Mutating a nanobody against an MmcQ/YjbR family protein

The target is an MmcQ/YjbR family DNA-binding protein from the Rhizobium/Agrobacterium group.

Target sequence: MRTEDLEKWAMSLPGAVESAHFGKRDFRVGKRIFMSLPEAGRAVVKFTPDQQKLFLETEPGVCAAVPGGWGAKGWTSVYFADAEEDIIGHVMETAWRNVAPKGLLKPAHQAE

Starting nanobody: EVQLVESGGGLVQAGGSLRLSCVASGITIDGTFMAWYRQPPGNERDWVATIGEVLILYADSVKGRFTVSRDNAKNTLYLQMNSLEPEDTATYYCWDRNNRIWGQGTLVTVSS

Structure prediction before any mutation:
């Protein structure tokens, strides 16, 4: 999947805004980063440690813990270029939900 | 038992429309990450569309023609397919990514 597609998907999330941090692009909701783009083909997302463990077990070719203490806190590299799109959508929504303000979380809204 | 059952496939002329249904039993699909895939004859399964709690994503080949939706009260996932082309001929599968369950598929044939 191309970086342009990843960006469009990130911006489709409620309350998402694009920003930059030390010259690197990131995506935020409620002033918190849910995804960053430190280099081509690799995104970094914030998971809980339990979510990270699950994704590392189920998607080991796509997800890897960031080295060191940041990885231990749940920061996870996502190699999106050759990954299946629905995996990346699931990863992105999970990270967004972890930091989104409660007012944006809709526990039981039926689609029309 | 947990299962997904697709229906609504059939033979349709190019330019026509079909609505596919995927009825879930044994699980609730509310808030889950669901997808449609298709497998053209003699080819690999291709991603078509994904619906999460907040994300709705489409493959480039179906954007503007296909609409994925979910009716939580009926525990049913839908795929509305408009402006069908012969290249849309495939067996269509629903996929529950959270529970890792495939449906059995419904065949769509688009004649020229």
């Amino acid at each position: 999947m191309r970086t342009e597609d990843l960006e469009k998907w990130a911006m489709s999330l409620p309350g998402a805004v694009e920003s930059a941090h030390f010259g690197k692009r990131d995506f935020r909701v409620g002033k918190r980063i849910f995804m960053s783009l430190p280099e081509a083909g690799r995104a970094v997302v914030k998971f809980t440690p339990d979510q990270q463990k699950l994704f590392l077990e189920t998607e080991p070719g796509v997800c890897a813990a960031v080295p060191g203490g940041w990885g231990a806190k749940g920061w996870t590299s996502v190699y999106f270029a050759d990954a299946e799109e629905d995996i990346i959508g699931h990863v992105m929504e999970t990270a967004w939900r972890n930091v989104a303000p409660k007012g944006l979380l809709k526990p039981a809204h039926q689609a029309e | 038992e947990v299962q997904l059952v697709e229906s609504g496939g059939g033979l349709v002329q190019a330019g026509g429309s079909l609505r596919l249904s995927c009825v879930a039993s044994g699980i609730t699909i509310d808030g889950t990450f669901m997808a449609w895939y298709r497998q053209p004859p003699g080819n690999e399964r291709d991603w078509v569309a994904t619906i999460g709690e907040v994300l709705i994503l489409y493959a480039d080949s179906v954007k503007g023609r296909f609409t994925v939706s979910r009716d939580n009260a009926k525990n049913t996932l839908y795929l509305q397919m408009n402006s069908l082309e012969p290249e849309d001929t495939a067996t269509y599968y629903c996929w529950d990514r959270n529970n890792r369950i495939w449906g059995q598929g419904t065949l769509v044939t688009v004649s020229s």

The site centers on a target helix carrying D86, G89, H90, E93, W96 and R97, flanked by W9, L13, P14 and E59. All structures and binding changes here come from computation, with nothing measured. Residues are numbered sequentially along each chain, without an antibody numbering scheme. Each trial mutates the template, meaning the best binder so far, and is compared with it.

1. Does V54→Q in CDR2 make a better or a worse binder? A much worse one, by prediction. V54 nestles against target P14, E93 and W96, whereas the variant has no reliable placement. A longer, polar side chain probably suits this largely nonpolar patch poorly.

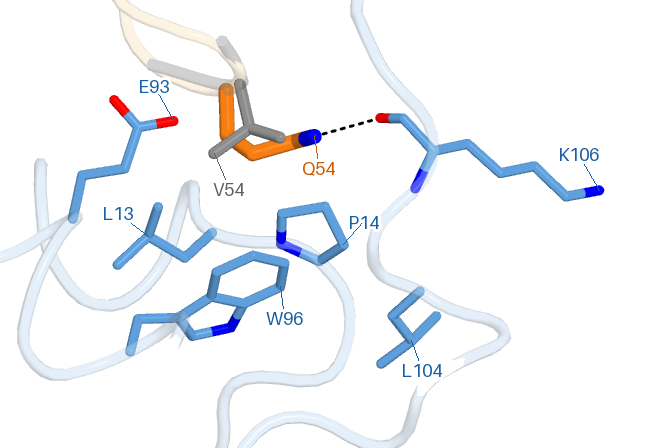
V54→Q near target P14, E93 and W96, with the old side chain gray, the new one orange and target residues blue. Here and below, any dashes link polar atoms that lie close in one sampled model; some don't hold up in repeat predictions, and the text doesn't count them.

2. How does binding shift, if at all, with L55→V in CDR2 plus R97→P in CDR3? Predicted binding falls sharply, and the model cannot settle on a complex. L55 rests on target L13 and G89, while binder R97 forms salt bridges with target E59 and D86. Valine shortens the first side chain and proline removes the second's charge, so either could be responsible.

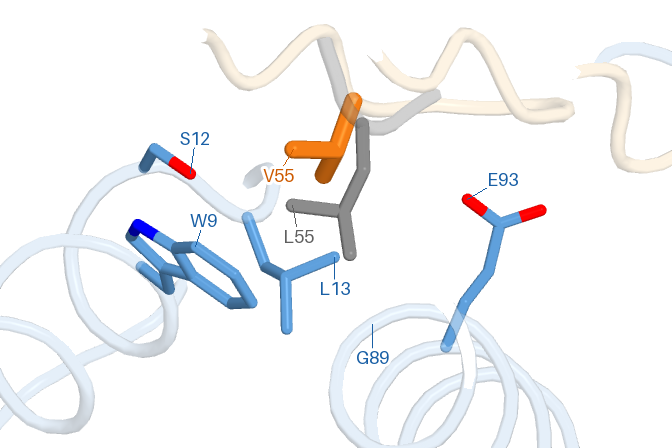
L55→V beside target L13, G89 and E93, overlaid on the template's pose.

3. Does T50→V in CDR2 strengthen the hold on the target? No, the modelled hold is far weaker, with no dependable pose. T50 only grazes target D86. Valine keeps the branched shape but swaps the hydroxyl for a methyl, perhaps an awkward combination beside a carboxylate.

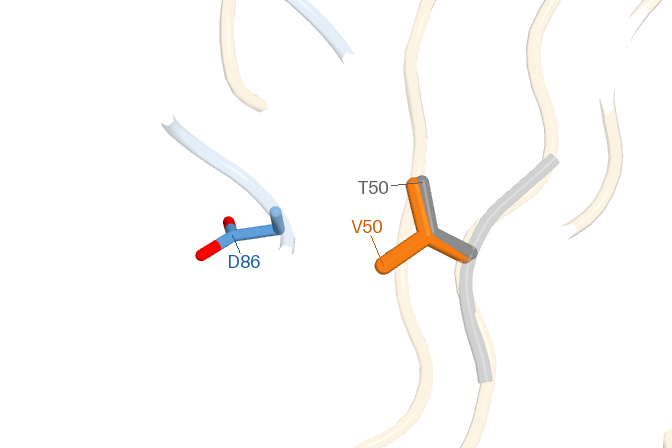
T50→V beside target D86, overlaid on the template's pose.

4. Is binding enhanced by L55→Y? No, it is predicted to be greatly diminished, and the binder's position becomes uncertain. The space that leucine fills against target L13 and G89 may be too tight for an aromatic ring.

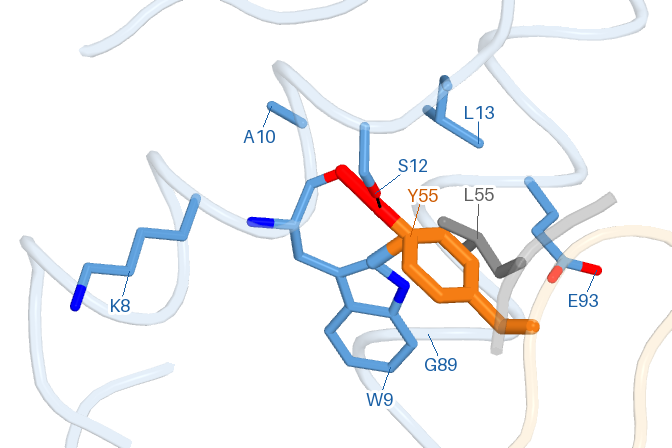
L55→Y among target W9, L13, G89 and E93.

5. Does T50→S raise binding? It does, by a large computed margin. Serine hydrogen-bonds to target D86, which threonine hardly reaches, and binder F33 now leans on D86 too. Shedding the methyl branch may free the hydroxyl to turn toward the acid. This variant becomes the template.

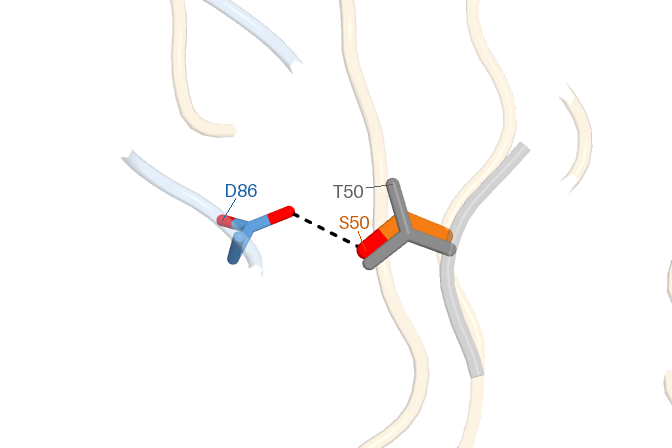
T50→S next to target D86.

6. Is the binder better or worse with R100→H in CDR3? Worse, the model says. Histidine still touches target T58 but loses arginine's salt bridge to target E59. Being shorter and mostly neutral, it probably offers nothing to make up for that loss.

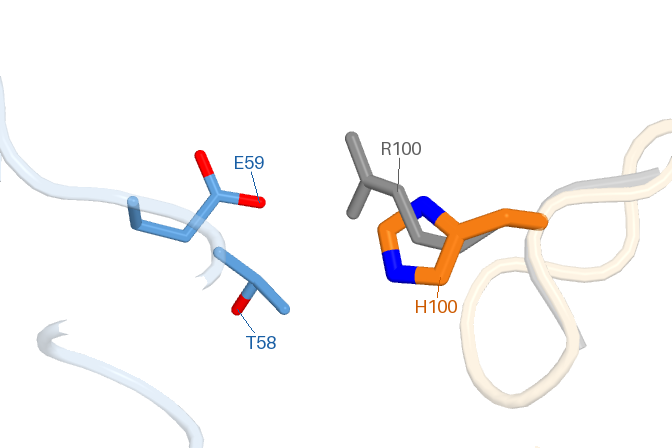
R100→H near target T58 and E59.

7. Which way does binding move with L55→V alone? Steeply downward, in the prediction, leaving no trustworthy pose. This mutation is therefore damaging even without the proline of trial 2. Valine may be too short to cover target L13, G89 and E93 as leucine does.

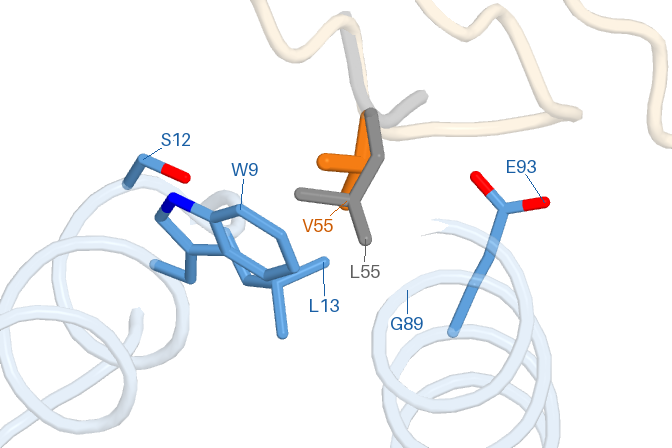
L55→V facing target L13, G89 and E93, overlaid on the template's pose.

8. Does R97→H tighten the binder's grip? No, predicted binding stays roughly where it is. Arginine's salt bridges to target E59 and D86 go, as does the one from binder R100 to E59. However, histidine hydrogen-bonds to D86 and still lies against target H90, while framework residues Y37 and W47 gain contacts with D86. These changes may balance out, and the template keeps arginine.

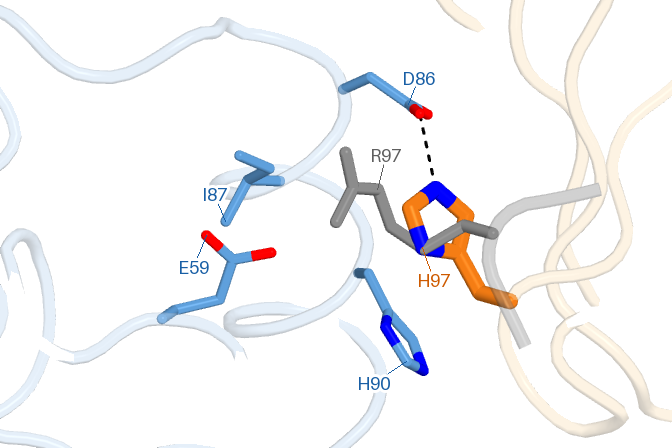
R97→H among target E59, D86, I87 and H90.

9. Does L55→I enhance binding? No, computed binding is diminished. Isoleucine keeps the contact with target L13 and the backbone hydrogen bond to target E93, but no longer rests on target G89, and new hydrogen bonds elsewhere do not rescue it. Since the two residues are isomers, shape seems to matter here as well as hydrophobicity.

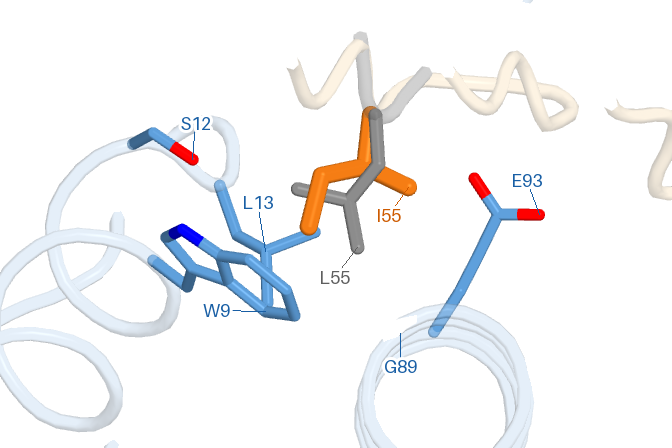
L55→I beside target L13, G89 and E93.

10. Do L55→G and R100→K together raise binding? They don't; the prediction drops heavily and gives no clear placement. Glycine removes the side chain lying on target L13 and G89, while lysine preserves the charge that faces target E59. Earlier trials make glycine the likelier cause, although the pair is not separated.

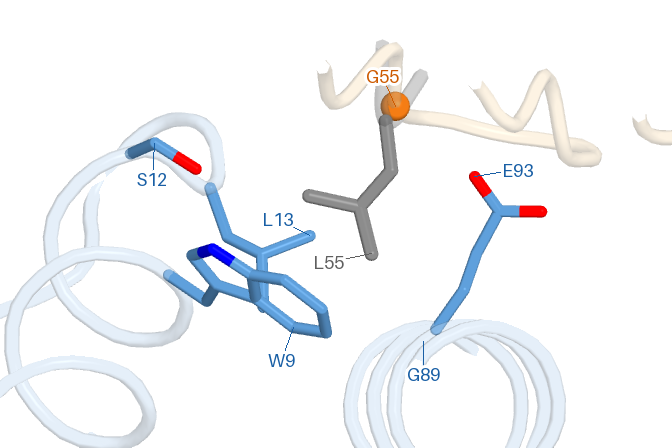
L55→G near target L13, G89 and E93, overlaid on the template's pose.

11. Do L57→V in CDR2 and W95→R in CDR3 yield a better or a worse binder? A better one, as modelled. Valine keeps leucine's contact with target W9. Arginine replaces tryptophan's hydrogen bond to target D86 with salt bridges to both D86 and target E84. Binder Y37 and W47 gain contacts with this acidic patch, while R100 lets go of target T58 and E59. The added charge is a plausible explanation, but neither mutation is tested alone. Both enter the template.

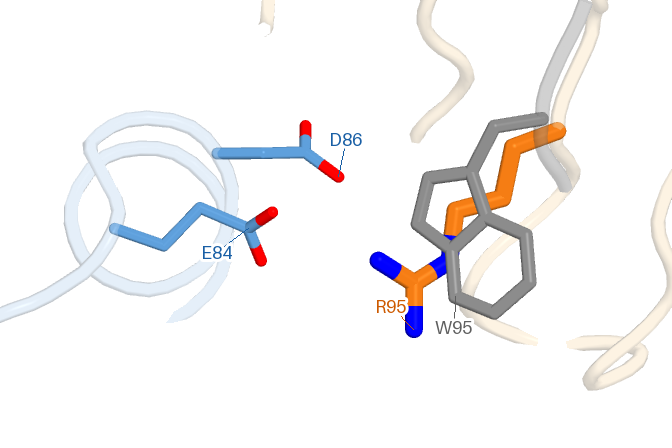
W95→R beside target E84 and D86.

12. How does binding respond to F33→Y in CDR1 with R97→K? It is predicted to shift downward. Tyrosine keeps the ring's contacts with target G89, H90 and E93 and adds hydrogen bonds to target D86. Lysine retains a salt bridge to D86 but gives up target E59, I87 and H90. The binder moves, and its Y37 loses hydrogen bonds to target E84 and D86. This trial cannot divide the effect between the mutations.

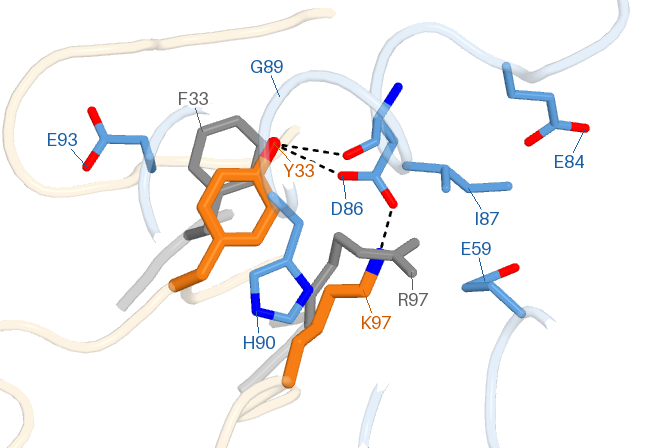
F33→Y and R97→K around target E59, D86, H90 and E93.

13. Does D30→E in CDR1 strengthen the hold? No, the expected binding is about the same. Neither acid makes a lasting contact with the target, so the extra length probably has little to act on. The template keeps D30.

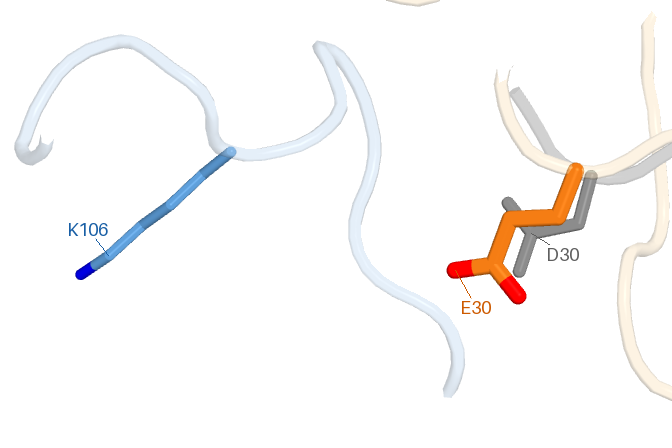
D30→E with target K106.

14. Is binding enhanced by S50→F? No, it is essentially unaltered in the model, and serine stays. The hydrogen bond to target D86 gives way to ring packing on target D86, G89 and H90, while binder Y37 loses target E84. Packing can apparently substitute for the hydroxyl. Threonine and valine both branch at the first side-chain carbon, so that shape, more than size, may explain their poorer showing.

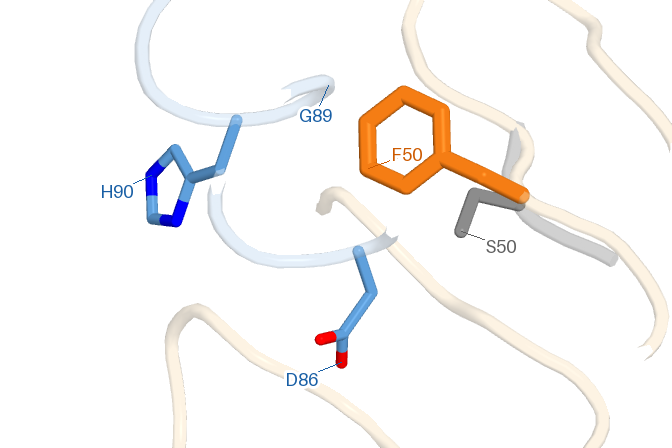
S50→F against target D86, G89 and H90.

15. Does R95→Q raise binding? It doesn't; it lowers predicted binding greatly. Neutral glutamine loses the salt bridges to target E84 and D86 and finds no stable partner. The binder shifts, and its Y37 loses contacts with the same acids. This suggests that arginine's charge and reach anchor this part of the interface.

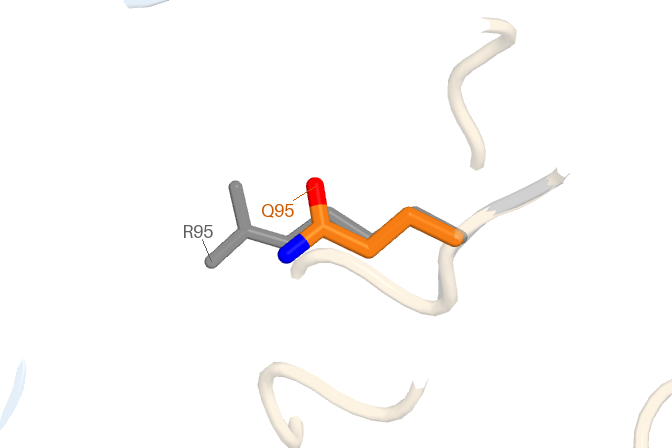
R95→Q with the template overlaid on the variant's pose and no target residue near enough to draw.

16. Is R97→K alone a change for better or worse? For worse, by prediction. As in trial 12, lysine holds only target D86, the pose moves, and binder Y37 loses its hydrogen bonds to the acids. Histidine is tolerated here while lysine is not, so a flat group that lies against target H90 may matter more than charge alone.

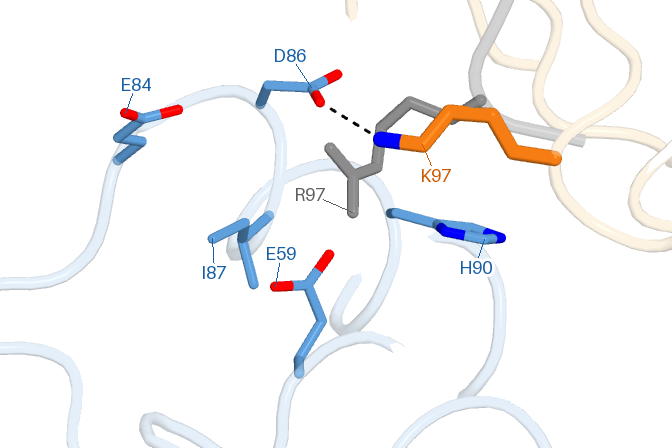
R97→K among target E59, D86, I87 and H90.

17. Where does G52→K in CDR2 take binding? Far downward, in the model, with no credible pose. G52 just brushes target E93. Although lysine could in principle pair with that acid, there may be no room for it, or the loop may need glycine's flexibility.

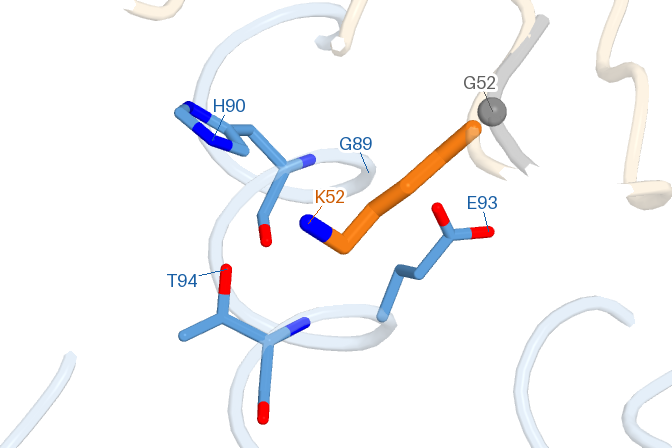
G52→K near target H90 and E93, overlaid on the template's pose.

18. Does E53→L in CDR2 strengthen binding? Yes, the model predicts that it does. Glutamate forms a salt bridge with target R97 and touches target K106. Leucine gives up the bridge but packs along target R97, L105, K106 and P107, keeps the backbone hydrogen bond to target E93 and adds one to target A108. Binder G31 also gains a backbone hydrogen bond to target R97, and binder I56 reaches target H109. Broader packing seems to outweigh an exposed ion pair, and L53 joins the template.

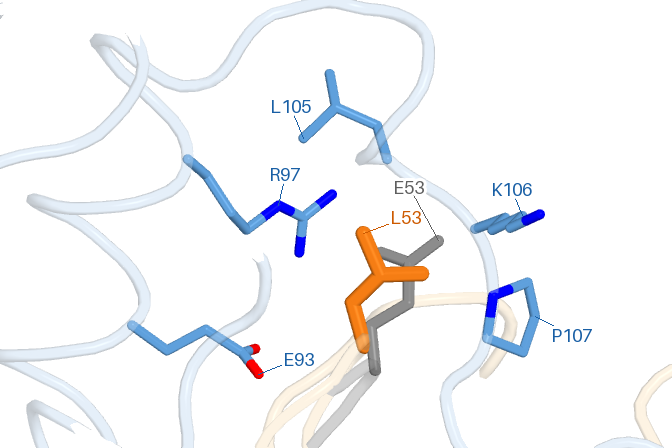
E53→L among target E93, R97, L105, K106 and P107.

19. Is binding enhanced by G31→P in CDR1 with V54→S? No, it is predicted to be severely diminished, and the complex is poorly defined. Proline constrains a backbone that hydrogen-bonds to target R97, while serine removes nonpolar bulk from beside target P14 and W96. Either change could account for the drop.

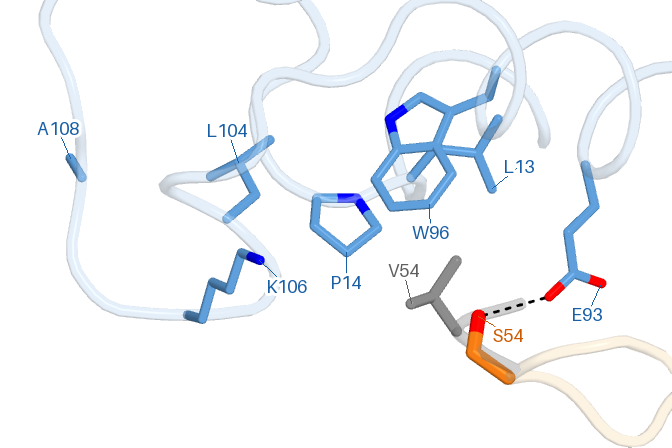
V54→S near target P14, E93 and W96.

The best design overall comes from trial 18 and carries T50→S, E53→L, L57→V and W95→R. It has a confidently modelled interface and is predicted to bind far better than the starting nanobody.

Final sequence: EVQLVESGGGLVQAGGSLRLSCVASGITIDGTFMAWYRQPPGNERDWVASIGLVLIVYADSVKGRFTVSRDNAKNTLYLQMNSLEPEDTATYYCRDRNNRIWGQGTLVTVSS

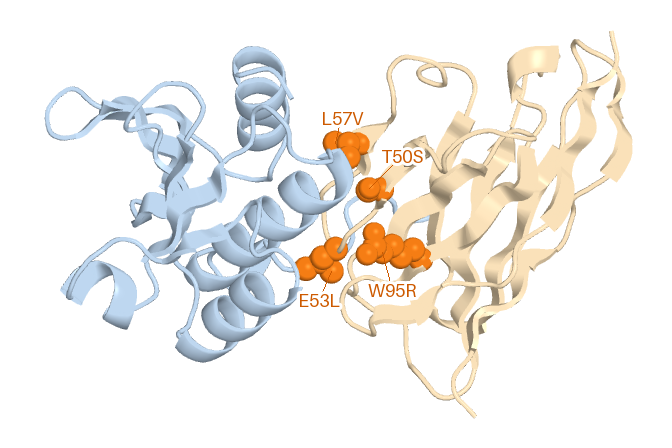
The final complex, with the target pale blue, the binder pale orange and side chains that differ from the start as orange spheres.

The predictions favor a binder that surrounds the target's acidic E84 and D86 with complementary partners. Arginine at binder position 95 bridges both, supported by Y37, while serine at 50 hydrogen-bonds to D86, with phenylalanine a comparable alternative. Position 97 favors arginine or histidine, each touching target D86 and H90.

Along the rest of the site, the predictions favor closely fitted nonpolar side chains: L53 against the target's 105–107 stretch, V54 on target P14 and W96, and L55 on target L13 and G89. The backbone of all three hydrogen-bonds to target E93. Binder F33 covers the central helix, and W47 and V57 rest on target W9.

The modelled results argue against replacing L55, even conservatively, and against polar residues at 54, threonine or valine at 50, lysine at 52 or 97, and glutamine at 95. Histidine at 100 is also unfavorable in the one template where it is tried.